# Side-chain choices in an antibody Fv against a bacterial globin

A methionine near the C-terminus of this Betaproteobacteria globin meets the starting antibody in two ways, through hydrophobic packing and through hydrogen bonds to its backbone. All structures and outcomes here are model predictions, untested by experiment.

Target: MSNIAQRLGREVIDTVSRQFYAQIRVHPRLAPIFAVVHDWPQHEAHISHFWWTVLGGDAYLDNQYNVARKHLDIGVTPALVDEWLALFEPVVRQHVVSPDADEWLRKARMIGQSIALMNTPLD

Starting Fv: VH: QVQLVQSGAEVKKPGASVKVSCKASGYTDDFAVMHWVRQAPGQGLEWMGRILIDNGRTKYAPRLQDRVTMTRDTSTSTVYMELSSLRSEDTAVYYCARLELYRPEYMYWGQGTTVTVSS VL: DVVMTQSPLSLPVTLGQPASISCKSSQSLVNKDGNTFLNWFQQRPGQSPRRLIYEVSRRSSGVPDRFSGSGSGTDFTLKISRVEAEDVGVYYCMQDLQLPVTFGQGTRLEIK

Predicted starting complex, target first:
């Protein structure tokens, strides 16, 4: 009971991932960015594994595929990161209580800021 | 667990160049920053620059930017730092330090590389 | 450049007693999202530095809970609740909000 992943369990993380990406698929500005995704259950499984490890869990999938590189490759801008986070926060809070929800969202914000920085033309 | 192993000690004459390598092993991804920090004998820590592993973008300390070059080879998980036009005051231990951007609670340091610049 | 100033520069401590190191920055270390970019490092004799604390108060992985950080804006403190023999070394604060990254001068902790 030392980390968020263990406290939440994989089922909660899977549910957040699935519900979030269901919203992504219909979002007017975010959906086109994810147009390259052809196997949503596989993508969602990789995203769930990513969050599991970010939240302190031991890896359970082959980590040869870098989930963040997929987000970097689609050219996410700072404005799109803000929209992404605004969509993500309510989904997390629907399934996770504080303080774990607050920490998950803090980690998500920091990761989003890093992705946006990597994509900023004025490096 | 990630380990950073640096190349061995170097002795150089003033005016020469040195290229230090830093190889990462263990679970790694490209969403990381590699910093280079040096420490002259008996002195504190001086930041030299950093390279973003994913895209190779660099930023250098202004004092060094005309003499330092950092590169990376993602296929070998190795980062290089080259310092040119060496002077006696460049004598120091040179460290690489890797910050994991997904899991910022993890930061790893290489063992250090002693570079001695003497005539 | 952001100047980082530590005090004291030399800190003799009795084994088992608390220790406290101050670090002051010449500018706020808070970014636009409210995150504070203050870190603490330990360098034991003959070893590479290791990070103890990031974001003012968050412990790096594997760092004992007797190390804690606090502060805000420009004024920060590292505390060791009970000094052990292995804590001998030099402690540095560091900011990574603005480039170039800058370190404090270091505080040498010794057991008296």
């Amino acid at each position: 009971m030392s980390n968020i992943a263990q406290r939440l369990g994989r089922e909660v993380i899977d549910t957040v991932s699935r519900q979030f990406y269901a919203q992504i698929r219909v979002h007017p500005r975010l959906a086109p960015i994810f147009a390259v995704v052809h196997d949503w259950p596989q993508h969602e499984a990789h995203i769930s594994h990513f969050w599991w490890t970010v939240l302190g869990g031991d890896a359970y999938l082959d980590n040869q595929y870098n989930v963040a590189r997929k987000h970097l490759d689609i050219g996410v801008t700072p404005a799109l990161v803000d929209e992404w986070l605004a969509l993500f926060e309510p989904v997390v809070r629907q399934h996770v209580v504080s303080p774990d929800a607050d920490e998950w969202l803090r980690k998500a914000r920091m990761i989003g800021q890093s992705i946006a920085l990597m994509n900023t033309p004025l490096d | 667990q990630v380990q950073l192993v640096q190349s061995g000690a170097e002795v150089k004459k003033p005016g020469a160049s040195v290229k230090v390598s830093c190889k990462a092993s263990g679970y790694t991804d490209d969403f990381a920053v590699m910093h280079w920090v040096r420490q002259a004998p008996g002195q504190g820590l001086e930041w030299m620059g950093r390279i973003l592993i994913d895209n190779g973008r660099t930023k250098y300390a202004p004092r060094l930017q005309d003499r330092v070059t950092m590169t990376r080879d993602t296929s070998t998980s190795t980062v290089y730092m080259e310092l040119s036009s060496l002077r006696s005051e460049d004598t120091a231990v040179y460290y690489c330090a890797r910050l994991e951007l997904y899991r910022p609670e993890y930061m790893y340091w290489g063992q250090g590389t002693t570079v001695t610049v003497s005539s | 450049d952001v100047v980082m100033t530590q005090s004291p520069l030399s800190l003799p401590v009795t084994l088992g007693q608390p220790a406290s190191i101050s670090c002051k920055s010449s500018q706020s270390l808070v970014n636009k999202d409210g995150n504070t970019f203050l870190n603490w490092f330990q360098q034991r004799p003959g070893q590479s530095p290791r990070r103890l604390i990031y974001e003012v108060s968050r412990r790096s992985s594997g760092v004992p809970d007797r190390f804690s950080g606090s502060g805000s804006g420009t004024d920060f403190t590292l505390k060791i609740s009970r000094v052990e023999a292995e804590d001998v070394g030099v402690y540095y604060c560091m900011q990574d909000l603005q480039l170039p990254v800058t370190f404090g001068q270091g505080t040498r902790l010794e057991i008296k």

Binder residues are marked HC (heavy chain) or LC (light chain) and numbered sequentially along each chain. Unmarked residues belong to the globin. The parent is the best design so far.

## Round 1: LC Arg58→Thr

The model estimates that LC Arg58→Thr diminishes binding, so the parent stays. In CDR-L2, the arginine forms a salt bridge with Glu103 and lies against Arg106 despite their like charges. The threonine cannot be placed reliably, which leaves the cause uncertain.

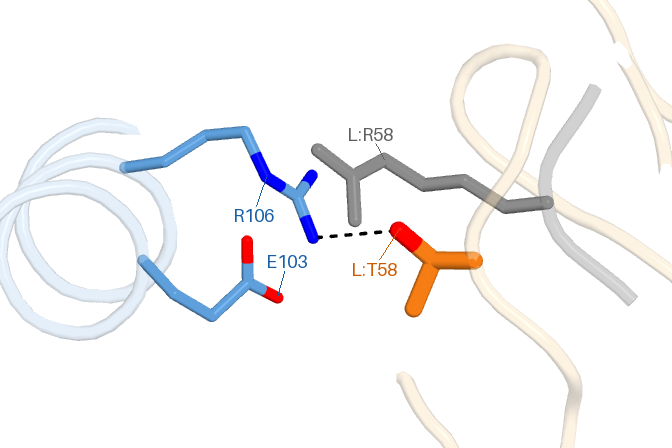
LC Arg58→Thr, with the old side chain in gray, the new one in orange, and target residues Glu103 and Arg106 in blue. Here and below, any dashes link polar atoms that lie close in one sampled model; the text goes by what most predictions agree on, which may be fewer bonds.

## Round 2: LC Asn35→Leu

Once LC Asn35→Leu is in the sequence, predicted affinity is far higher, and this becomes the parent. The CDR-L1 asparagine only grazes Met110 and Gln113, whereas leucine nestles against Arg106, Arg109 and Met110. Methionine and the aliphatic stems of arginines probably make a good hydrophobic seat.

LC Phe37 also gains contact with Gln113, while the HC Glu105 salt bridge to Lys107 and the LC Asp33 hydrogen bond to Gln113 disappear.

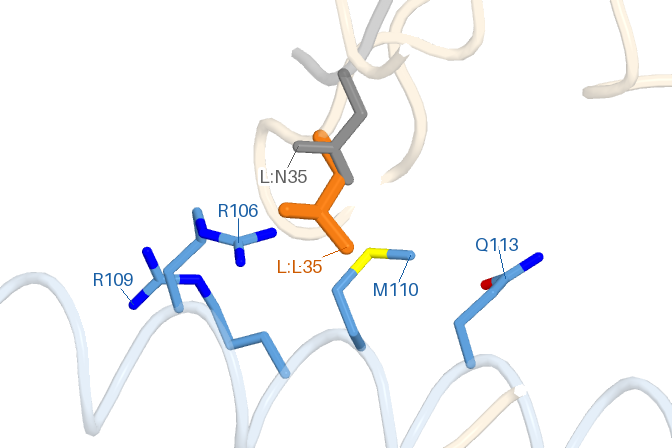
LC Asn35→Leu beside Arg106, Arg109, Met110 and Gln113.

## Round 3: HC Arg50→His + HC Leu101→Met

Carrying HC Arg50→His + HC Leu101→Met, the Fv is predicted to bind worse, and both are dropped. In CDR-H2, histidine trades faint contacts with Leu117 and Thr120 for packing against Met118. In CDR-H3, methionine gives up leucine's contact with Ser114 and merely brushes Ala68, Ile111 and Ile115.

The whole pose shifts, and HC Phe31 and HC Asp54 lose Met118. That rearrangement may be the cost, but neither mutation can be singled out.

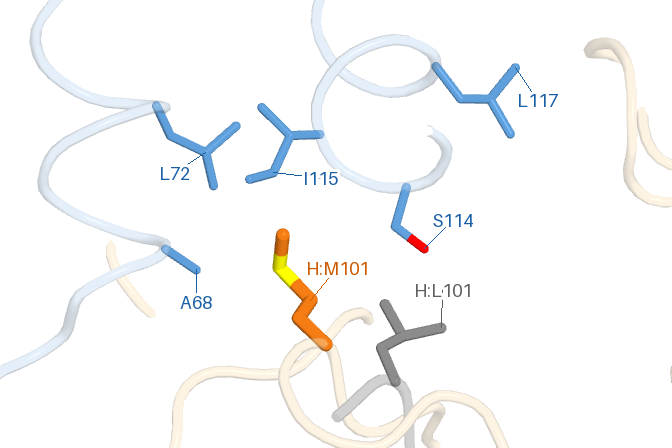
HC Leu101→Met near Ala68, Ser114 and Ile115.

## Round 4: HC Asp54→Leu + LC Asp33→Arg

For HC Asp54→Leu + LC Asp33→Arg, computed affinity improves, and both carry forward. The CDR-H2 leucine gives up aspartate's hydrogen bonds and its salt bridge with Arg69, but packs across Ala68, Arg69, Leu72 and Met118.

In CDR-L1, arginine replaces a negative charge near Asp82 with a salt bridge to it, and hydrogen-bonds to Arg109 and Gln113. Broader packing, better charge matching or both could explain the gain.

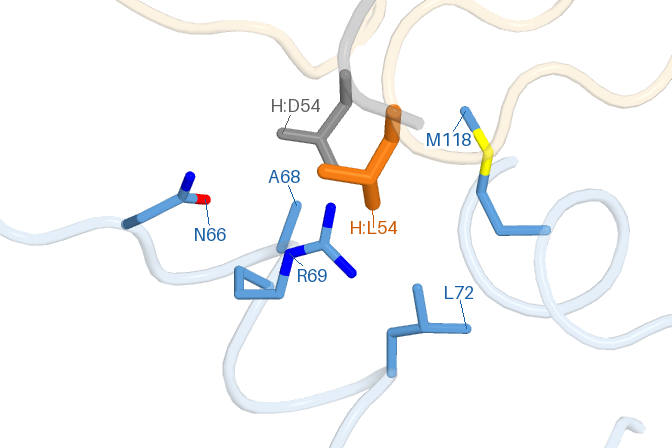
HC Asp54→Leu among Asn66, Ala68, Arg69, Leu72 and Met118.

## Round 5: HC Leu52→Lys

The HC Leu52→Lys variant is expected to bind far more weakly than the parent and is discarded. This CDR-H2 leucine rests on Leu117 and Met118. Lysine has no dependable pose, but pressing a charge into that nonpolar patch is plausibly costly.

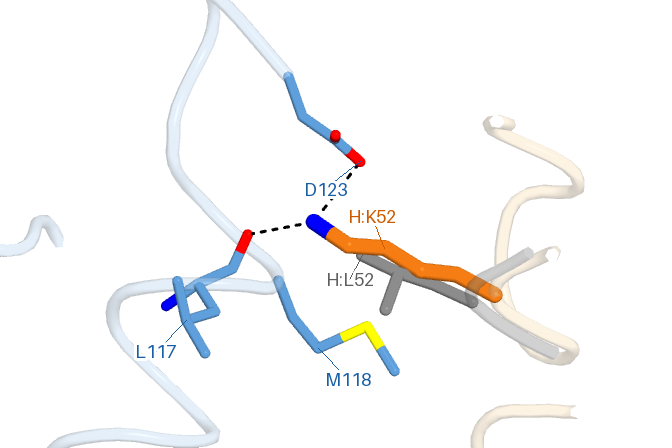
HC Leu52→Lys with Leu117, Met118 and Asp123.

## Round 6: HC Arg103→His

By the model's estimate, HC Arg103→His leaves binding about the same, so arginine stays. Both CDR-H3 side chains touch Thr53. Histidine adds Val54 while HC Leu54 loses Arg69, apparently an even trade.

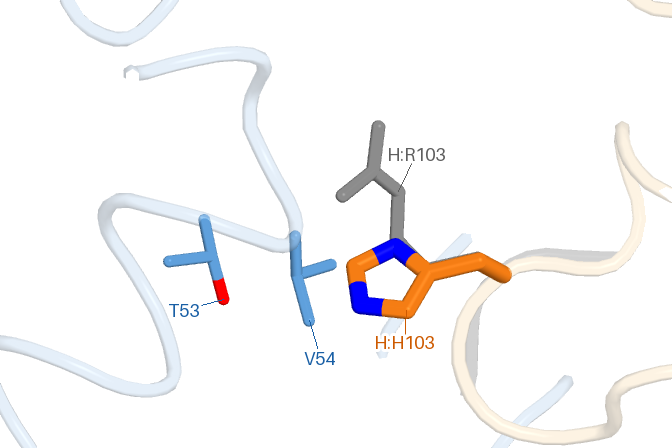
HC Arg103→His next to Thr53 and Val54.

## Round 7: HC Glu105→Asn + LC Leu35→Tyr

With HC Glu105→Asn + LC Leu35→Tyr in place, modelled affinity is far lower, and the parent stands. The CDR-H3 glutamate only skims Lys107, and asparagine finds no lasting partner. Tyrosine keeps Met110 but exchanges Arg109 and Gln113 for Arg106.

HC Leu52, HC Leu101 and HC Tyr102 also lose packing. The ring may be too bulky for leucine's seat, although its effect is not isolated.

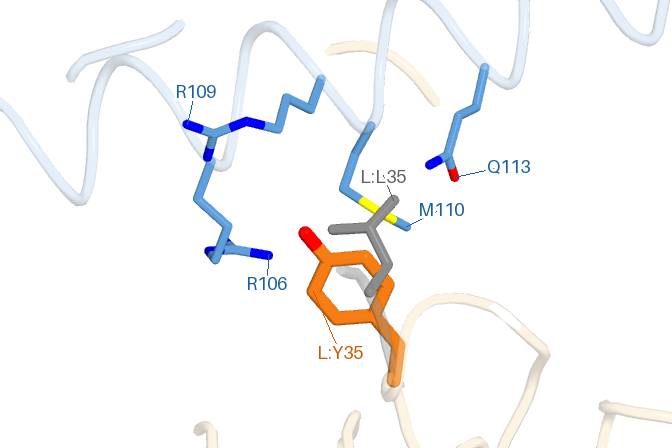
LC Leu35→Tyr with Arg106, Arg109, Met110 and Gln113.

## Round 8: HC Pro104→Gln

Carrying HC Pro104→Gln, the Fv is predicted to bind better and becomes the parent. Glutamine preserves this CDR-H3 position's packing against Met110 and adds a hydrogen bond to Ser114, which proline's side chain cannot make. That bond seems to outweigh the contact HC Tyr102 loses with Ile111.

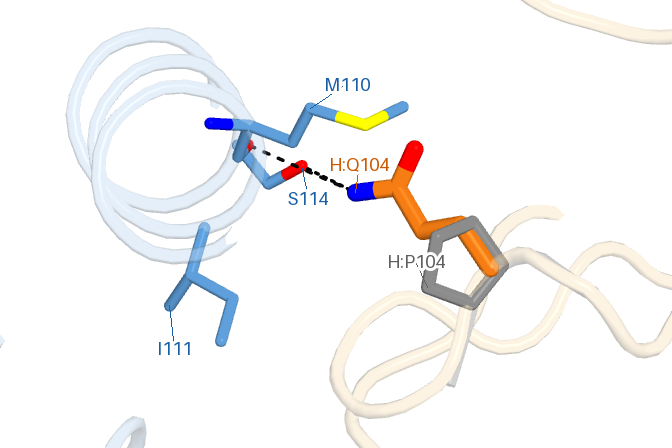
HC Pro104→Gln near Met110, Ile111 and Ser114.

## Round 9: HC Arg57→Lys

For HC Arg57→Lys, computed affinity holds roughly steady, and the parent is kept. The CDR-H2 arginine hydrogen-bonds to the backbone of Met118 and Thr120 and touches Leu122. Lysine retains the Thr120 bond and leans on Asp123, suggesting that either long, positive donor serves.

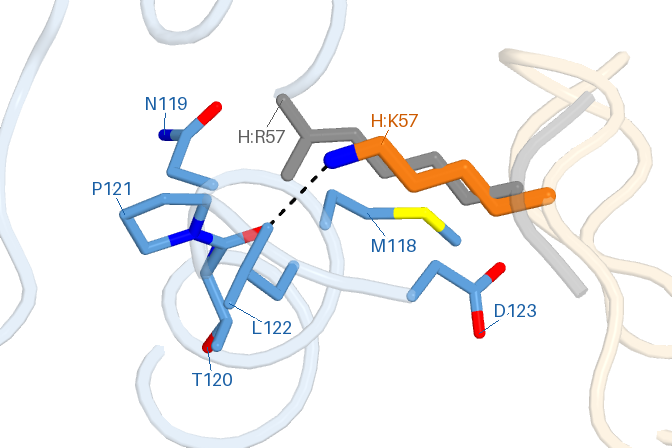
HC Arg57→Lys along the stretch from Met118 to Asp123.

## Round 10: HC Lys59→Arg

The HC Lys59→Arg variant is expected to bind on par with the parent and is not adopted. Lysine's salt bridge from CDR-H2 to Asp123 disappears, and arginine makes no stable contact. Perhaps the bridge is worth little, or a new hydrogen bond from HC Asp30 to Asn66 compensates.

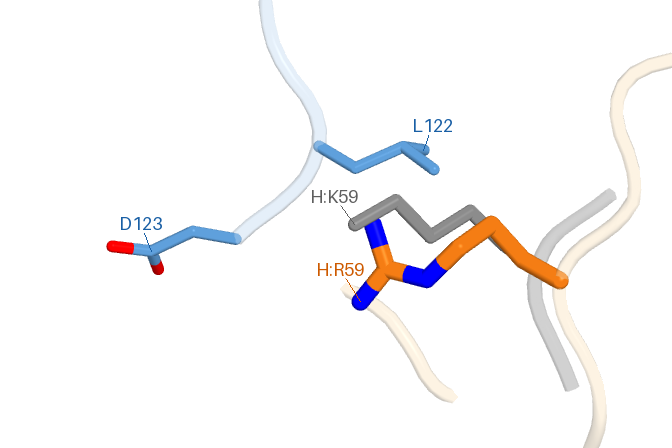
HC Lys59→Arg beside Leu122 and Asp123.

## Round 11: HC Arg57→Asn + LC Arg33→Gln

The model estimates that HC Arg57→Asn + LC Arg33→Gln weakens binding, so both arginines stay. The shorter asparagine loses the backbone bonds to Met118 and Thr120. Glutamine still contacts Arg109 and Gln113 but cannot form a salt bridge with Asp82, and LC Leu35 and LC Phe37 slip off Gln113. Either mutation could be responsible.

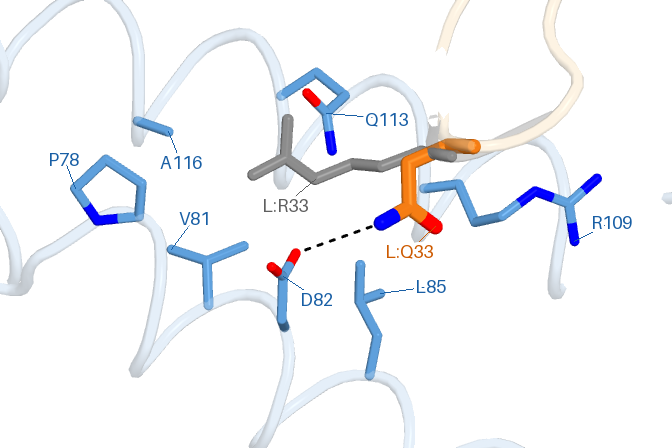
LC Arg33→Gln with Asp82, Arg109 and Gln113.

## Round 12: LC Arg58→Asn

Once LC Arg58→Asn is in, predicted affinity is essentially unchanged, and the parent remains. The Glu103 bridge goes, but a hydrogen bond to Arg106 replaces the like-charge pairing, and HC Glu105 regains its bridge to Lys107. Such compensation may be what threonine lacks in round 1, though the parents differ.

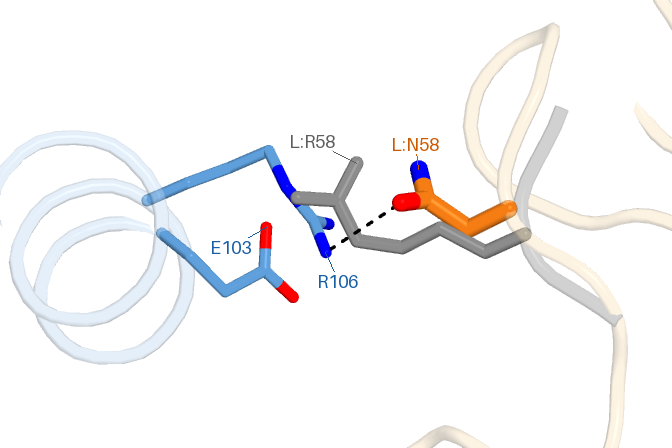
LC Arg58→Asn near Glu103 and Arg106.

## Round 13: HC Phe31→Tyr + HC Leu52→Trp

Carrying HC Phe31→Tyr + HC Leu52→Trp, the Fv binds worse in the model, and neither is kept. The CDR-H1 phenylalanine sits against Ala68, Ser114, Ile115 and Met118, whereas tyrosine holds no consistent contact. Tryptophan retains Leu117 and Met118 and adds Ser114. The hydroxyl may suit this largely nonpolar site poorly, or tryptophan may crowd the tyrosine out.

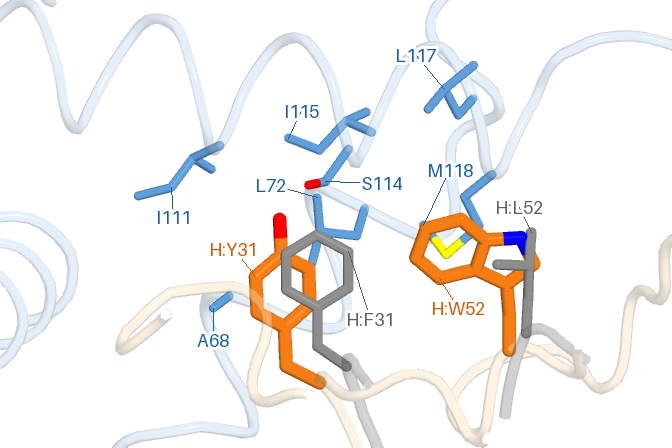
HC Phe31→Tyr + HC Leu52→Trp around Ala68, Ser114, Ile115, Leu117 and Met118.

## Round 14: LC Arg33→Lys

For LC Arg33→Lys, predicted affinity declines, so arginine stays. Lysine keeps the Asp82 salt bridge but loses the hydrogen bonds to Arg109 and Gln113, and LC Leu35 also loses Gln113. Charge alone apparently does not reproduce what arginine's branched guanidinium group offers here.

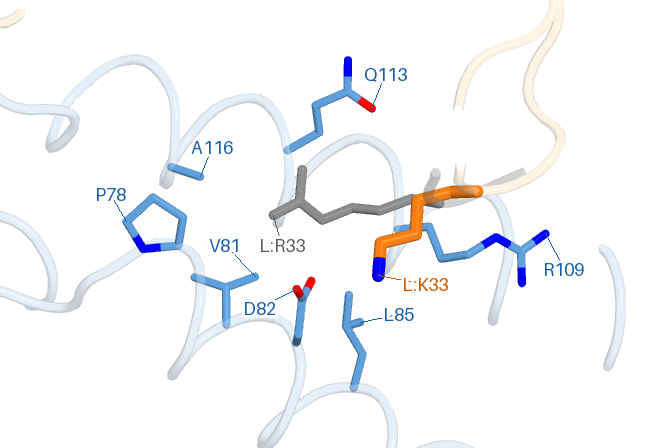
LC Arg33→Lys beside Asp82, Arg109 and Gln113.

## The best design and what the target wants

The best design combines HC Asp54→Leu + HC Pro104→Gln + LC Asp33→Arg + LC Asn35→Leu. It is predicted to bind far better than the start, with moderate confidence in the modelled interface.

Final Fv: VH: QVQLVQSGAEVKKPGASVKVSCKASGYTDDFAVMHWVRQAPGQGLEWMGRILILNGRTKYAPRLQDRVTMTRDTSTSTVYMELSSLRSEDTAVYYCARLELYRQEYMYWGQGTTVTVSS VL: DVVMTQSPLSLPVTLGQPASISCKSSQSLVNKRGLTFLNWFQQRPGQSPRRLIYEVSRRSSGVPDRFSGSGSGTDFTLKISRVEAEDVGVYYCMQDLQLPVTFGQGTRLEIK

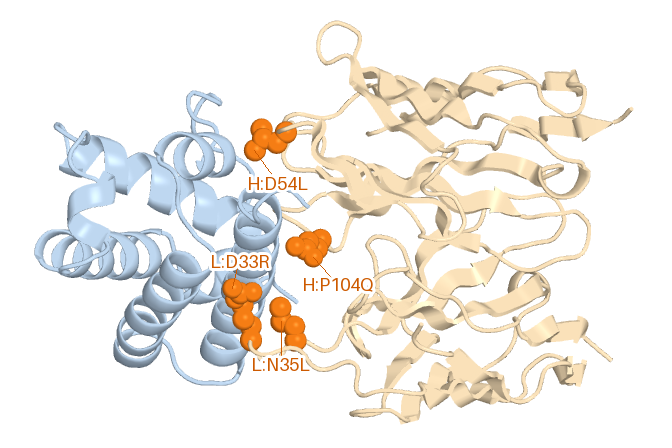
The final complex, with the globin in pale blue, the Fv in pale orange and side chains that differ from the start as orange spheres.

The predictions favor nonpolar side chains around Met118, supplied by HC Phe31, HC Leu52 and HC Leu54, with HC Tyr102 reaching Phe50 and Asn66. Around Met110, the clearest single-position preferences are LC Leu35 for packing and HC Gln104 for a hydrogen bond to Ser114. On the flanks, they favor LC Arg33 facing Asp82 and arginine or lysine at HC 57 for the Thr120 backbone.

HC 59, HC 103 and LC 58 appear to tolerate some change. The predictions argue against lysine at HC 52 or LC 33 and threonine at LC 58. Bulkier aromatics at HC 31, HC 52 and LC 35 also look unfavorable, though that evidence comes only from paired mutations.